# Editing an antibody Fv against bullfrog oocyte ribonuclease

The target was oocyte ribonuclease from Aquarana catesbeiana: QNWATFQQKHIINTPIINCNTIMDNNIYIVGGQCKRVNTFIISSATTVKAICTGVINMNVLSTTRFQLNTCTRTSITPRPCPYSSRTETNYICVKCENQYPVHFAGIGRCP

The starting Fv, with its heavy (HC) and light (LC) chains each numbered sequentially, was: VH: QVQLVQSGAEVKKPGASVKVSCKAFGYDPDHYDIHWVRQAPGQGLEWVGWIQFFNGVTNYAQKFQGRVTMTRDTSISTAYMELSRLRSDDTAVYYCARDDLYLEPLDIWGQGTMVTVSS VL: DIQMTQSPSSVSASVGDRVTIACRASESIYTNLNWYQQRPGKAPQLLIYAASSLQSGVPSRFSGSGSGTDFTLTINSLQPEDFATYYCQQLFSDAPTFGGGTKLEIK

Backbone model:
Amino acid sequence: QNWATFQQKHIINTPIINCNTIMDNNIYIVGGQCKRVNTFIISSATTVKAICTGVINMNVLSTTRFQLNTCTRTSITPRPCPYSSRTETNYICVKCENQYPVHFAGIGRCP
Amino acid sequence: QVQLVQSGAEVKKPGASVKVSCKAFGYDPDHYDIHWVRQAPGQGLEWVGWIQFFNGVTNYAQKFQGRVTMTRDTSISTAYMELSRLRSDDTAVYYCARDDLYLEPLDIWGQGTMVTVSS
Amino acid sequence: DIQMTQSPSSVSASVGDRVTIACRASESIYTNLNWYQQRPGKAPQLLIYAASSLQSGVPSRFSGSGSGTDFTLTINSLQPEDFATYYCQQLFSDAPTFGGGTKLEIK
């Protein structure tokens, strides 16, 4: 996991998402299966990176809320897998390494 | 306190139906799925199905297709499992458990509901 | 369905012993393997998720390892409260399945 991969999987700059379409991509295949859940942060990479300012290696809960779109797999089928969509505005938890987000760890709380 | 609280024990005759409830406390149930798992006396754990709380989408084990219905009421943070056409081999403790879709599955379990099916 | 096979079905051990329980999946589940402890008369409790991640509040004497089809739960320095049945579970497919359980009896 690294910052480049985090951006690719989790950061978008448009507020409108079709989950079935966007999740039909090899980056959302985990262990031979459609990924169970993926949350998209509708924001700039700069704003999301700022969560990890001064943080070397820990999970951080954001101090501001983000516009989020979560795609949740509803069944396993031949691709494209069907996903439901949920939108919300909430805090996010990211794993920071060397001041960069590298892993999406949760919504509203850190594990 | 995060917990799942289930309805009380039920005694049923073959052919009847049972509806077990599972109420969530201390967390936002919309971010979790609810699984139902049963355990016959002296036996292992058997997955019955799950329901995605925020959207009501369900998936049932093949053996229960056509006999089980899972629903939820978002206004009272409660999930339900209804099993119809009961048989004596449906006698079991039925558990609900929450599933954190971000890889902390079945981290909180209800206390279980004994369902006894006897003639 | 993905079949989960646990071995042994039961084991007797003494306080202080190291105990190892095996779980085998009928096909690769990568690391999508959880372990649960069930004490008599109680609901199961999550011990380990994602094959090796220890759940919060679980004593460090519990550990998990494995990937693919072969997984192991290890209890170091067995304690009296560890008398329980242990289940593995895959959550790789839409239809999770459990192993048959391993009953741990303390001599």

All structures and binding effects here came from computation, not from measurement.

## HC H31E

HC H31, in CDR-H1, hydrogen-bonded to target R86 and E88 and rested against I107. With glutamate tried there, predicted binding dropped. The histidine's contacts vanished and the new carboxylate sat near target E88, so charge repulsion probably added to the loss.

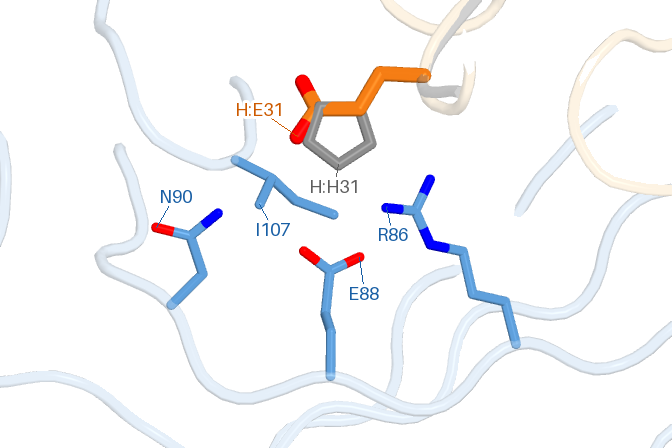
HC H31E, with the old side chain gray, the new one orange, and target R86, E88, N90 and I107 blue. Only one of the repeated predictions is pictured each time, with dashes for its possible hydrogen bonds; the text goes by what most predictions agree on, which may be fewer bonds.

## HC D100N

HC D100, in CDR-H3, had no steady contact with the target. The asparagine mutant was flagged as probably tighter and became the baseline. It made no lasting contact either, so the contacts did not explain the benefit of removing this charge.

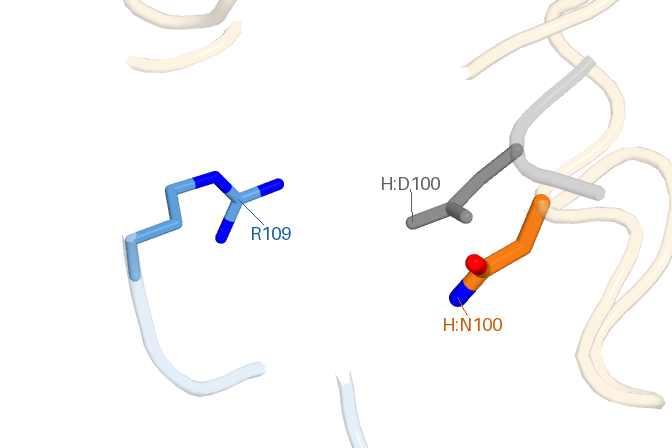
HC D100N, shown with target R109.

## HC H31Q

In this baseline, HC H31 hydrogen-bonded to target E88 and touched I107. Put simply, glutamine made the modelled binder stick less tightly. It stayed against target I107 and bonded to its backbone, but the E88 bond disappeared and HC D30 let go of target R86. Those losses apparently outweighed a new salt bridge from HC D33 to target R36.

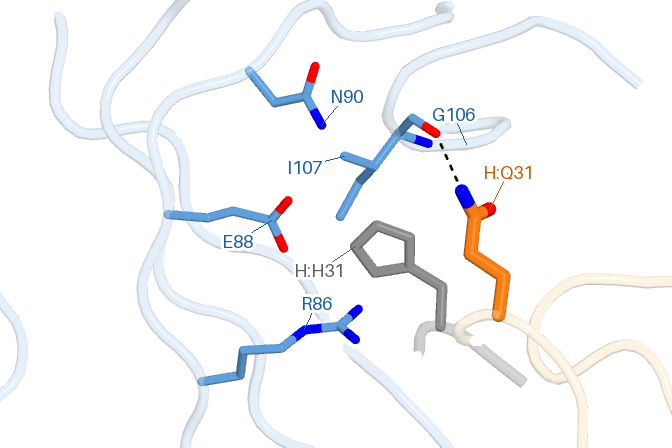
HC H31Q, with target R86, E88 and I107.

## HC H31R

Arginine next replaced the same histidine beside target E88 and I107. After this edit, predicted affinity was about the same, and histidine stayed. HC R31 formed a salt bridge with target E88 but also approached the positive R86, which lost its salt bridge to HC D30. Gain and cost may have cancelled.

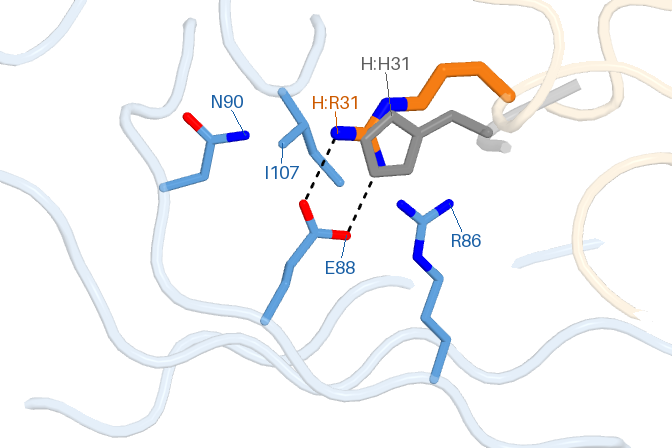
HC H31R, with target R86, E88 and I107.

## LC F92Y

LC F92, in CDR-L3, lay against target Q33 and bonded to it through its own backbone. The tyrosine mutant was predicted to gain a little affinity and was carried forward. The contacts stayed the same, leaving no clear explanation for the hydroxyl's small benefit.

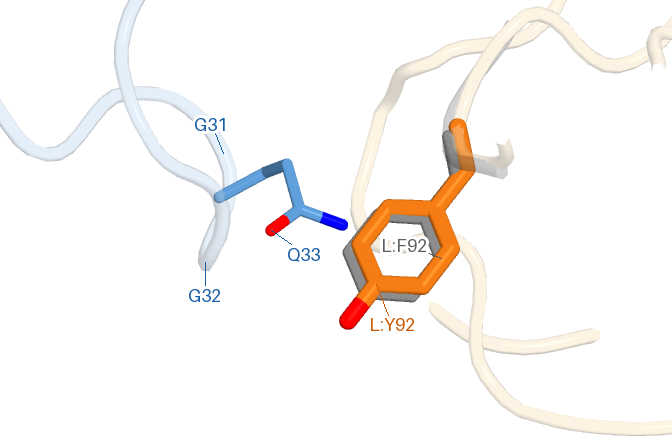
LC F92Y, with target G31, G32 and Q33.

## HC D30Y

HC D30, in CDR-H1, held target R86 through a salt bridge, a backbone hydrogen bond and close packing. Tyrosine was tried, and binding fell in the model. The ring kept only the packing, and a new bond from HC H31 to target R86 did not compensate. An acid probably suited this arginine better.

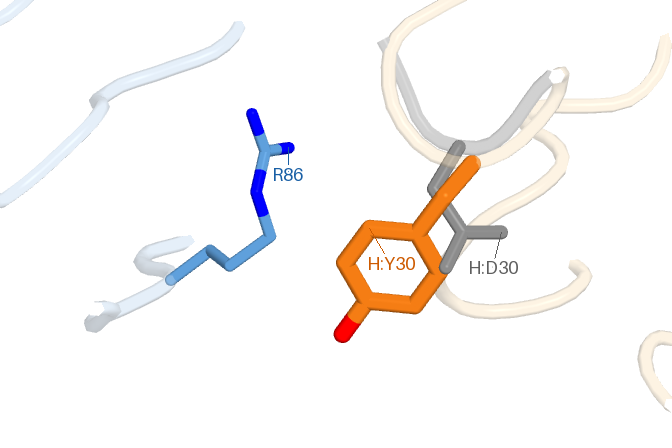
HC D30Y, with target R86.

## LC D94L

LC D94, in CDR-L3, nestled against target S75 and I76 and hydrogen-bonded to the I76 backbone. Leucine was flagged as probably far looser than the baseline. It touched target R73 and I76, but its side chain could not hydrogen-bond. Contacts also shifted elsewhere, with LC N32 losing its bond to target G31 and HC D30 its backbone bond to target R86. The aspartate may have helped position the whole Fv.

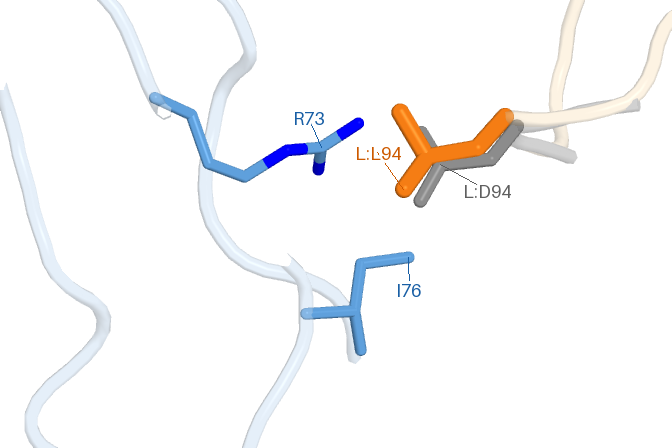
LC D94L, with target R73 and I76 and the old binder overlaid on the new pose.

## HC R98D

HC R98, at the base of CDR-H3, made no consistent target contact. Put simply, reversing its charge left predicted binding much as before, and the edit was not kept. The aspartate did not engage the target either. HC V2 and HC Y27 reached target R109, perhaps offsetting lost LC contacts with target G31 and R36.

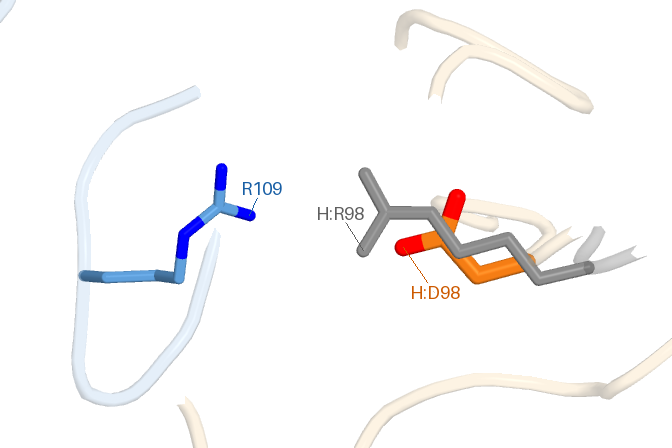
HC R98D, shown with target R109.

## HC Y102H

HC Y102, in CDR-H3, leaned on target V37 and F104 and hydrogen-bonded to T39. After the switch to histidine, computed affinity was slightly lower. The hydrophobic contacts survived, but the bond to target T39 did not. That loss, or a more polar ring on a greasy patch, could account for the dip.

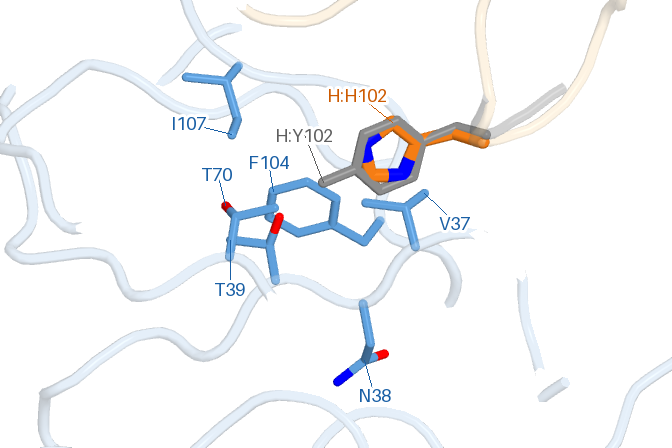
HC Y102H, with target V37, T39 and F104.

## HC N55I

HC N55, in CDR-H2, hydrogen-bonded to target S84. The isoleucine mutant was predicted to lose affinity. It still touched the serine but offered its hydroxyl no partner, which suggested that polarity mattered here.

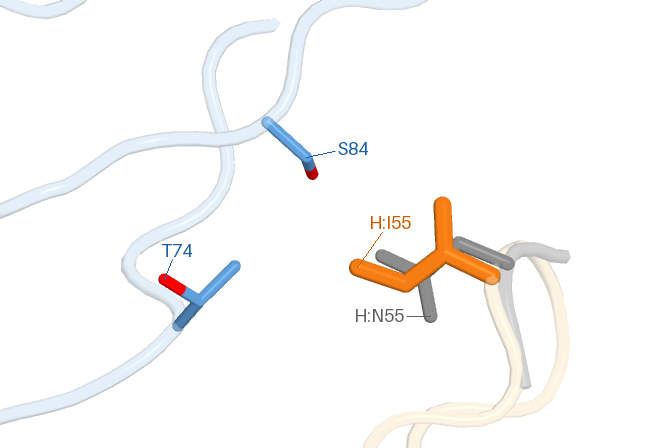
HC N55I, with target T74 and S84.

## LC S93N

LC S93, in CDR-L3, only grazed target I76. Trying asparagine lowered modelled binding, although its own contact was just as marginal. Some contacts appeared elsewhere while LC L91 left target R36, so the cause remained unclear.

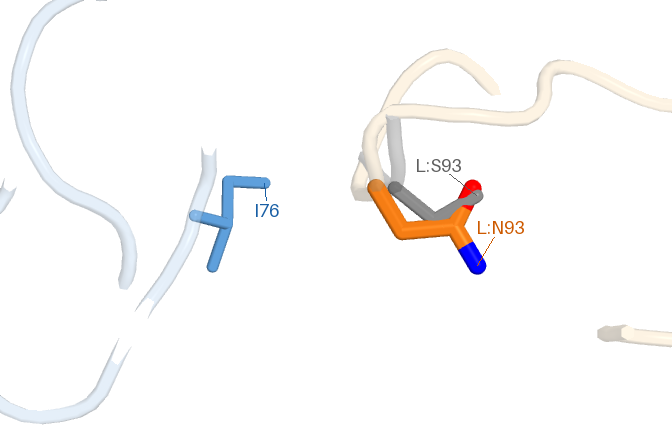
LC S93N, with target I76.

## HC L101Q

HC L101, in CDR-H3, sat against target V37. Glutamine came out as probably indistinguishable from the baseline and was not retained. It touched both target V37 and R36, while LC hydrogen bonds to target G31 and Q33 disappeared. The position did not seem to require leucine.

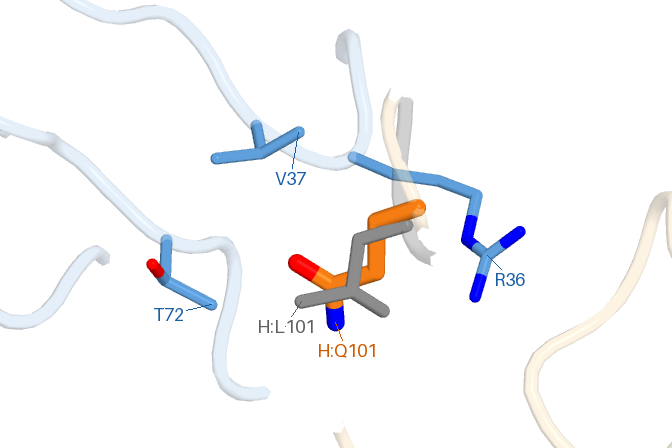
HC L101Q, with target R36, V37 and T72.

## HC L101P, HC Y102I and HC P105T

This mutant combined three CDR-H3 edits. Beforehand, HC L101 touched target V37, HC Y102 contacted target V37, F104 and T39, and HC P105 brushed target R36. Put simply, the combination made the binder stick far more tightly in the prediction, and it became the baseline.

HC P101 kept the contact with target V37, HC I102 kept only target F104, and HC T105 had no steady partner. Target R36 gained a salt bridge to HC D33 and contact with HC E104, while some LC contacts fell away. Moving the proline may have reshaped the loop favorably, but no single edit could be credited.

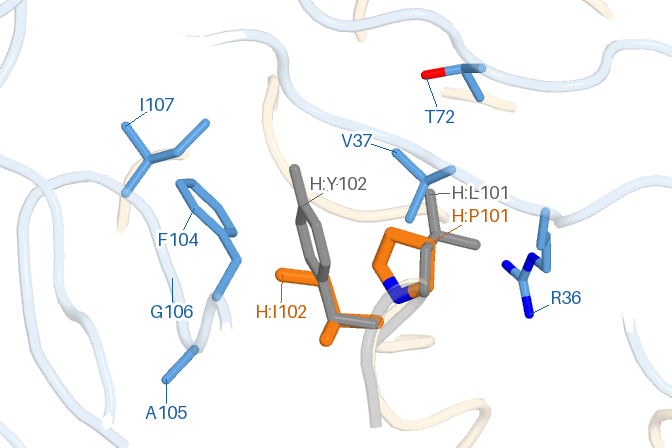
HC Y102I and HC L101P, with target R36, V37 and F104.

## HC Q52R

HC Q52, in CDR-H2, hydrogen-bonded to the backbone of target R73. After the edit to arginine, expected affinity was about the same, so glutamine stayed. Arginine kept that bond and added others to target T72, T74 and S84. However, CDR-H1 lost interactions with target R36, R86 and R109, which may have erased the local gain.

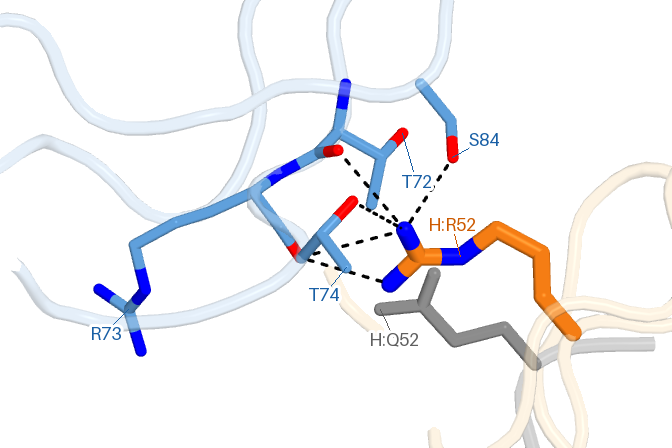
HC Q52R, with target T72, R73, T74 and S84.

## LC Y30S

LC Y30, in CDR-L1, rested on target G31. The serine mutant was predicted to roughly match the baseline's affinity and was not adopted. Serine still reached target G31, and LC Y92 now lay against it too, so the large ring seemed dispensable.

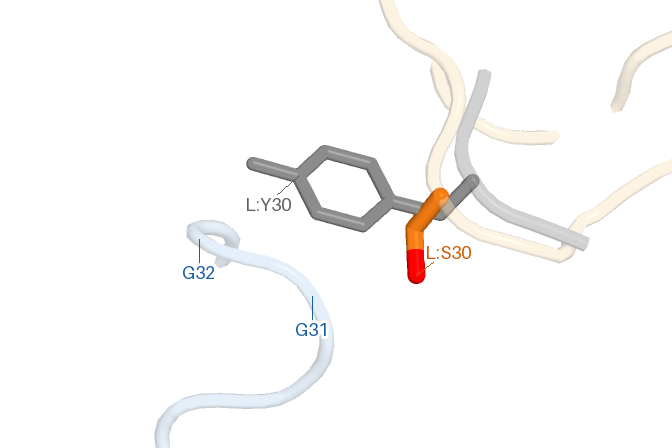
LC Y30S, with target G31 and G32.

## HC I102Y, LC Y30S and LC D94Y

HC I102 touched target F104, and LC Y30 touched target G31. LC D94 held target S75 and I76 and by now also formed a salt bridge with R73. When all three edits were tried together, predicted binding dropped sharply.

HC Y102 recovered its contacts with target V37 and T39, while LC S30 had no steady partner. LC Y94 merely lay against target I76, without the salt bridge or backbone bond. Given LC D94L, losing the aspartate was the leading suspect, though this mutant did not isolate it.

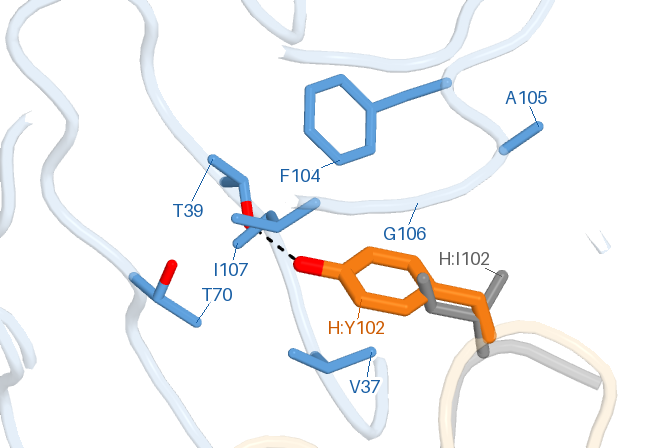
HC I102Y, with target V37, T39 and F104.

## HC H31R with the edited CDR-H3

HC H31 now hydrogen-bonded to target E88 and pressed against both E88 and I107. On this baseline, arginine was flagged as probably looser. It again paired with target E88 while crowding the like-charged R86. This time, CDR-H1 backbone bonds to target R86 and R109 disappeared, and HC I102 left target F104. The cost of arginine apparently depended on the surrounding loops.

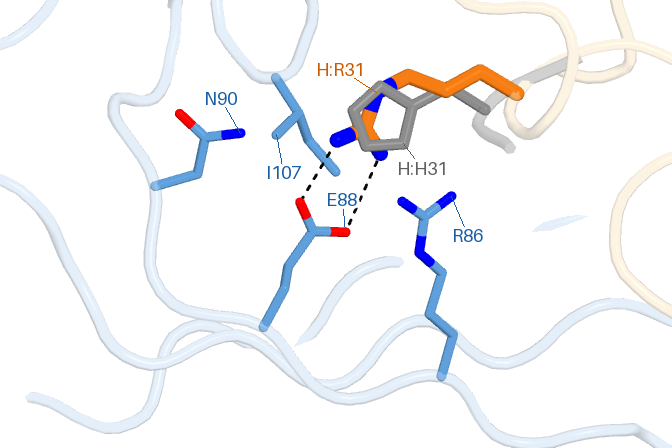
HC H31R, with target R86, E88, N90 and I107.

## The resulting design and what the predictions favored

The best design carried HC D100N, HC L101P, HC Y102I, HC P105T and LC F92Y. It had a confidently modelled interface and was predicted to bind far better than the starting Fv.

Its sequence was: VH: QVQLVQSGAEVKKPGASVKVSCKAFGYDPDHYDIHWVRQAPGQGLEWVGWIQFFNGVTNYAQKFQGRVTMTRDTSISTAYMELSRLRSDDTAVYYCARDNPILETLDIWGQGTMVTVSS VL: DIQMTQSPSSVSASVGDRVTIACRASESIYTNLNWYQQRPGKAPQLLIYAASSLQSGVPSRFSGSGSGTDFTLTINSLQPEDFATYYCQQLYSDAPTFGGGTKLEIK

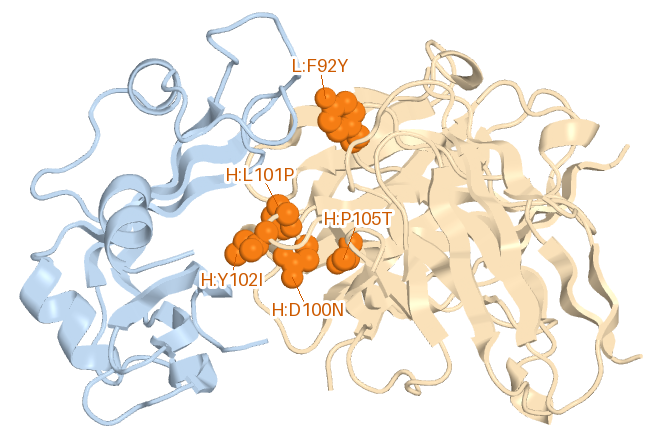
The whole complex, with the target pale blue, the binder pale orange and side chains that differ from the start as orange spheres.

The predictions favored keeping a set of polar anchors: aspartate at LC 94 for target R73 and the I76 backbone, aspartate at HC 30 beside target R86, and asparagine at HC 55 for target S84. Nothing tried at HC 31 beat histidine, which sat near the opposite charges of target R86 and E88. HC D33 and HC D99 paired with target R36, and HC F54 lay against target R86, though none of these was edited.

In CDR-H3, the models preferred neutral HC N100 and, as a set, HC P101, I102 and T105, which placed compact nonpolar side chains on target V37 and F104. Tyrosine had a slight edge at LC 92, against target Q33, while HC 52 tolerated arginine and LC 30 tolerated serine.

The predictions argued against an acid at HC 31, asparagine at LC 93, and hydrophobic or aromatic replacements for the polar anchors, above all LC D94.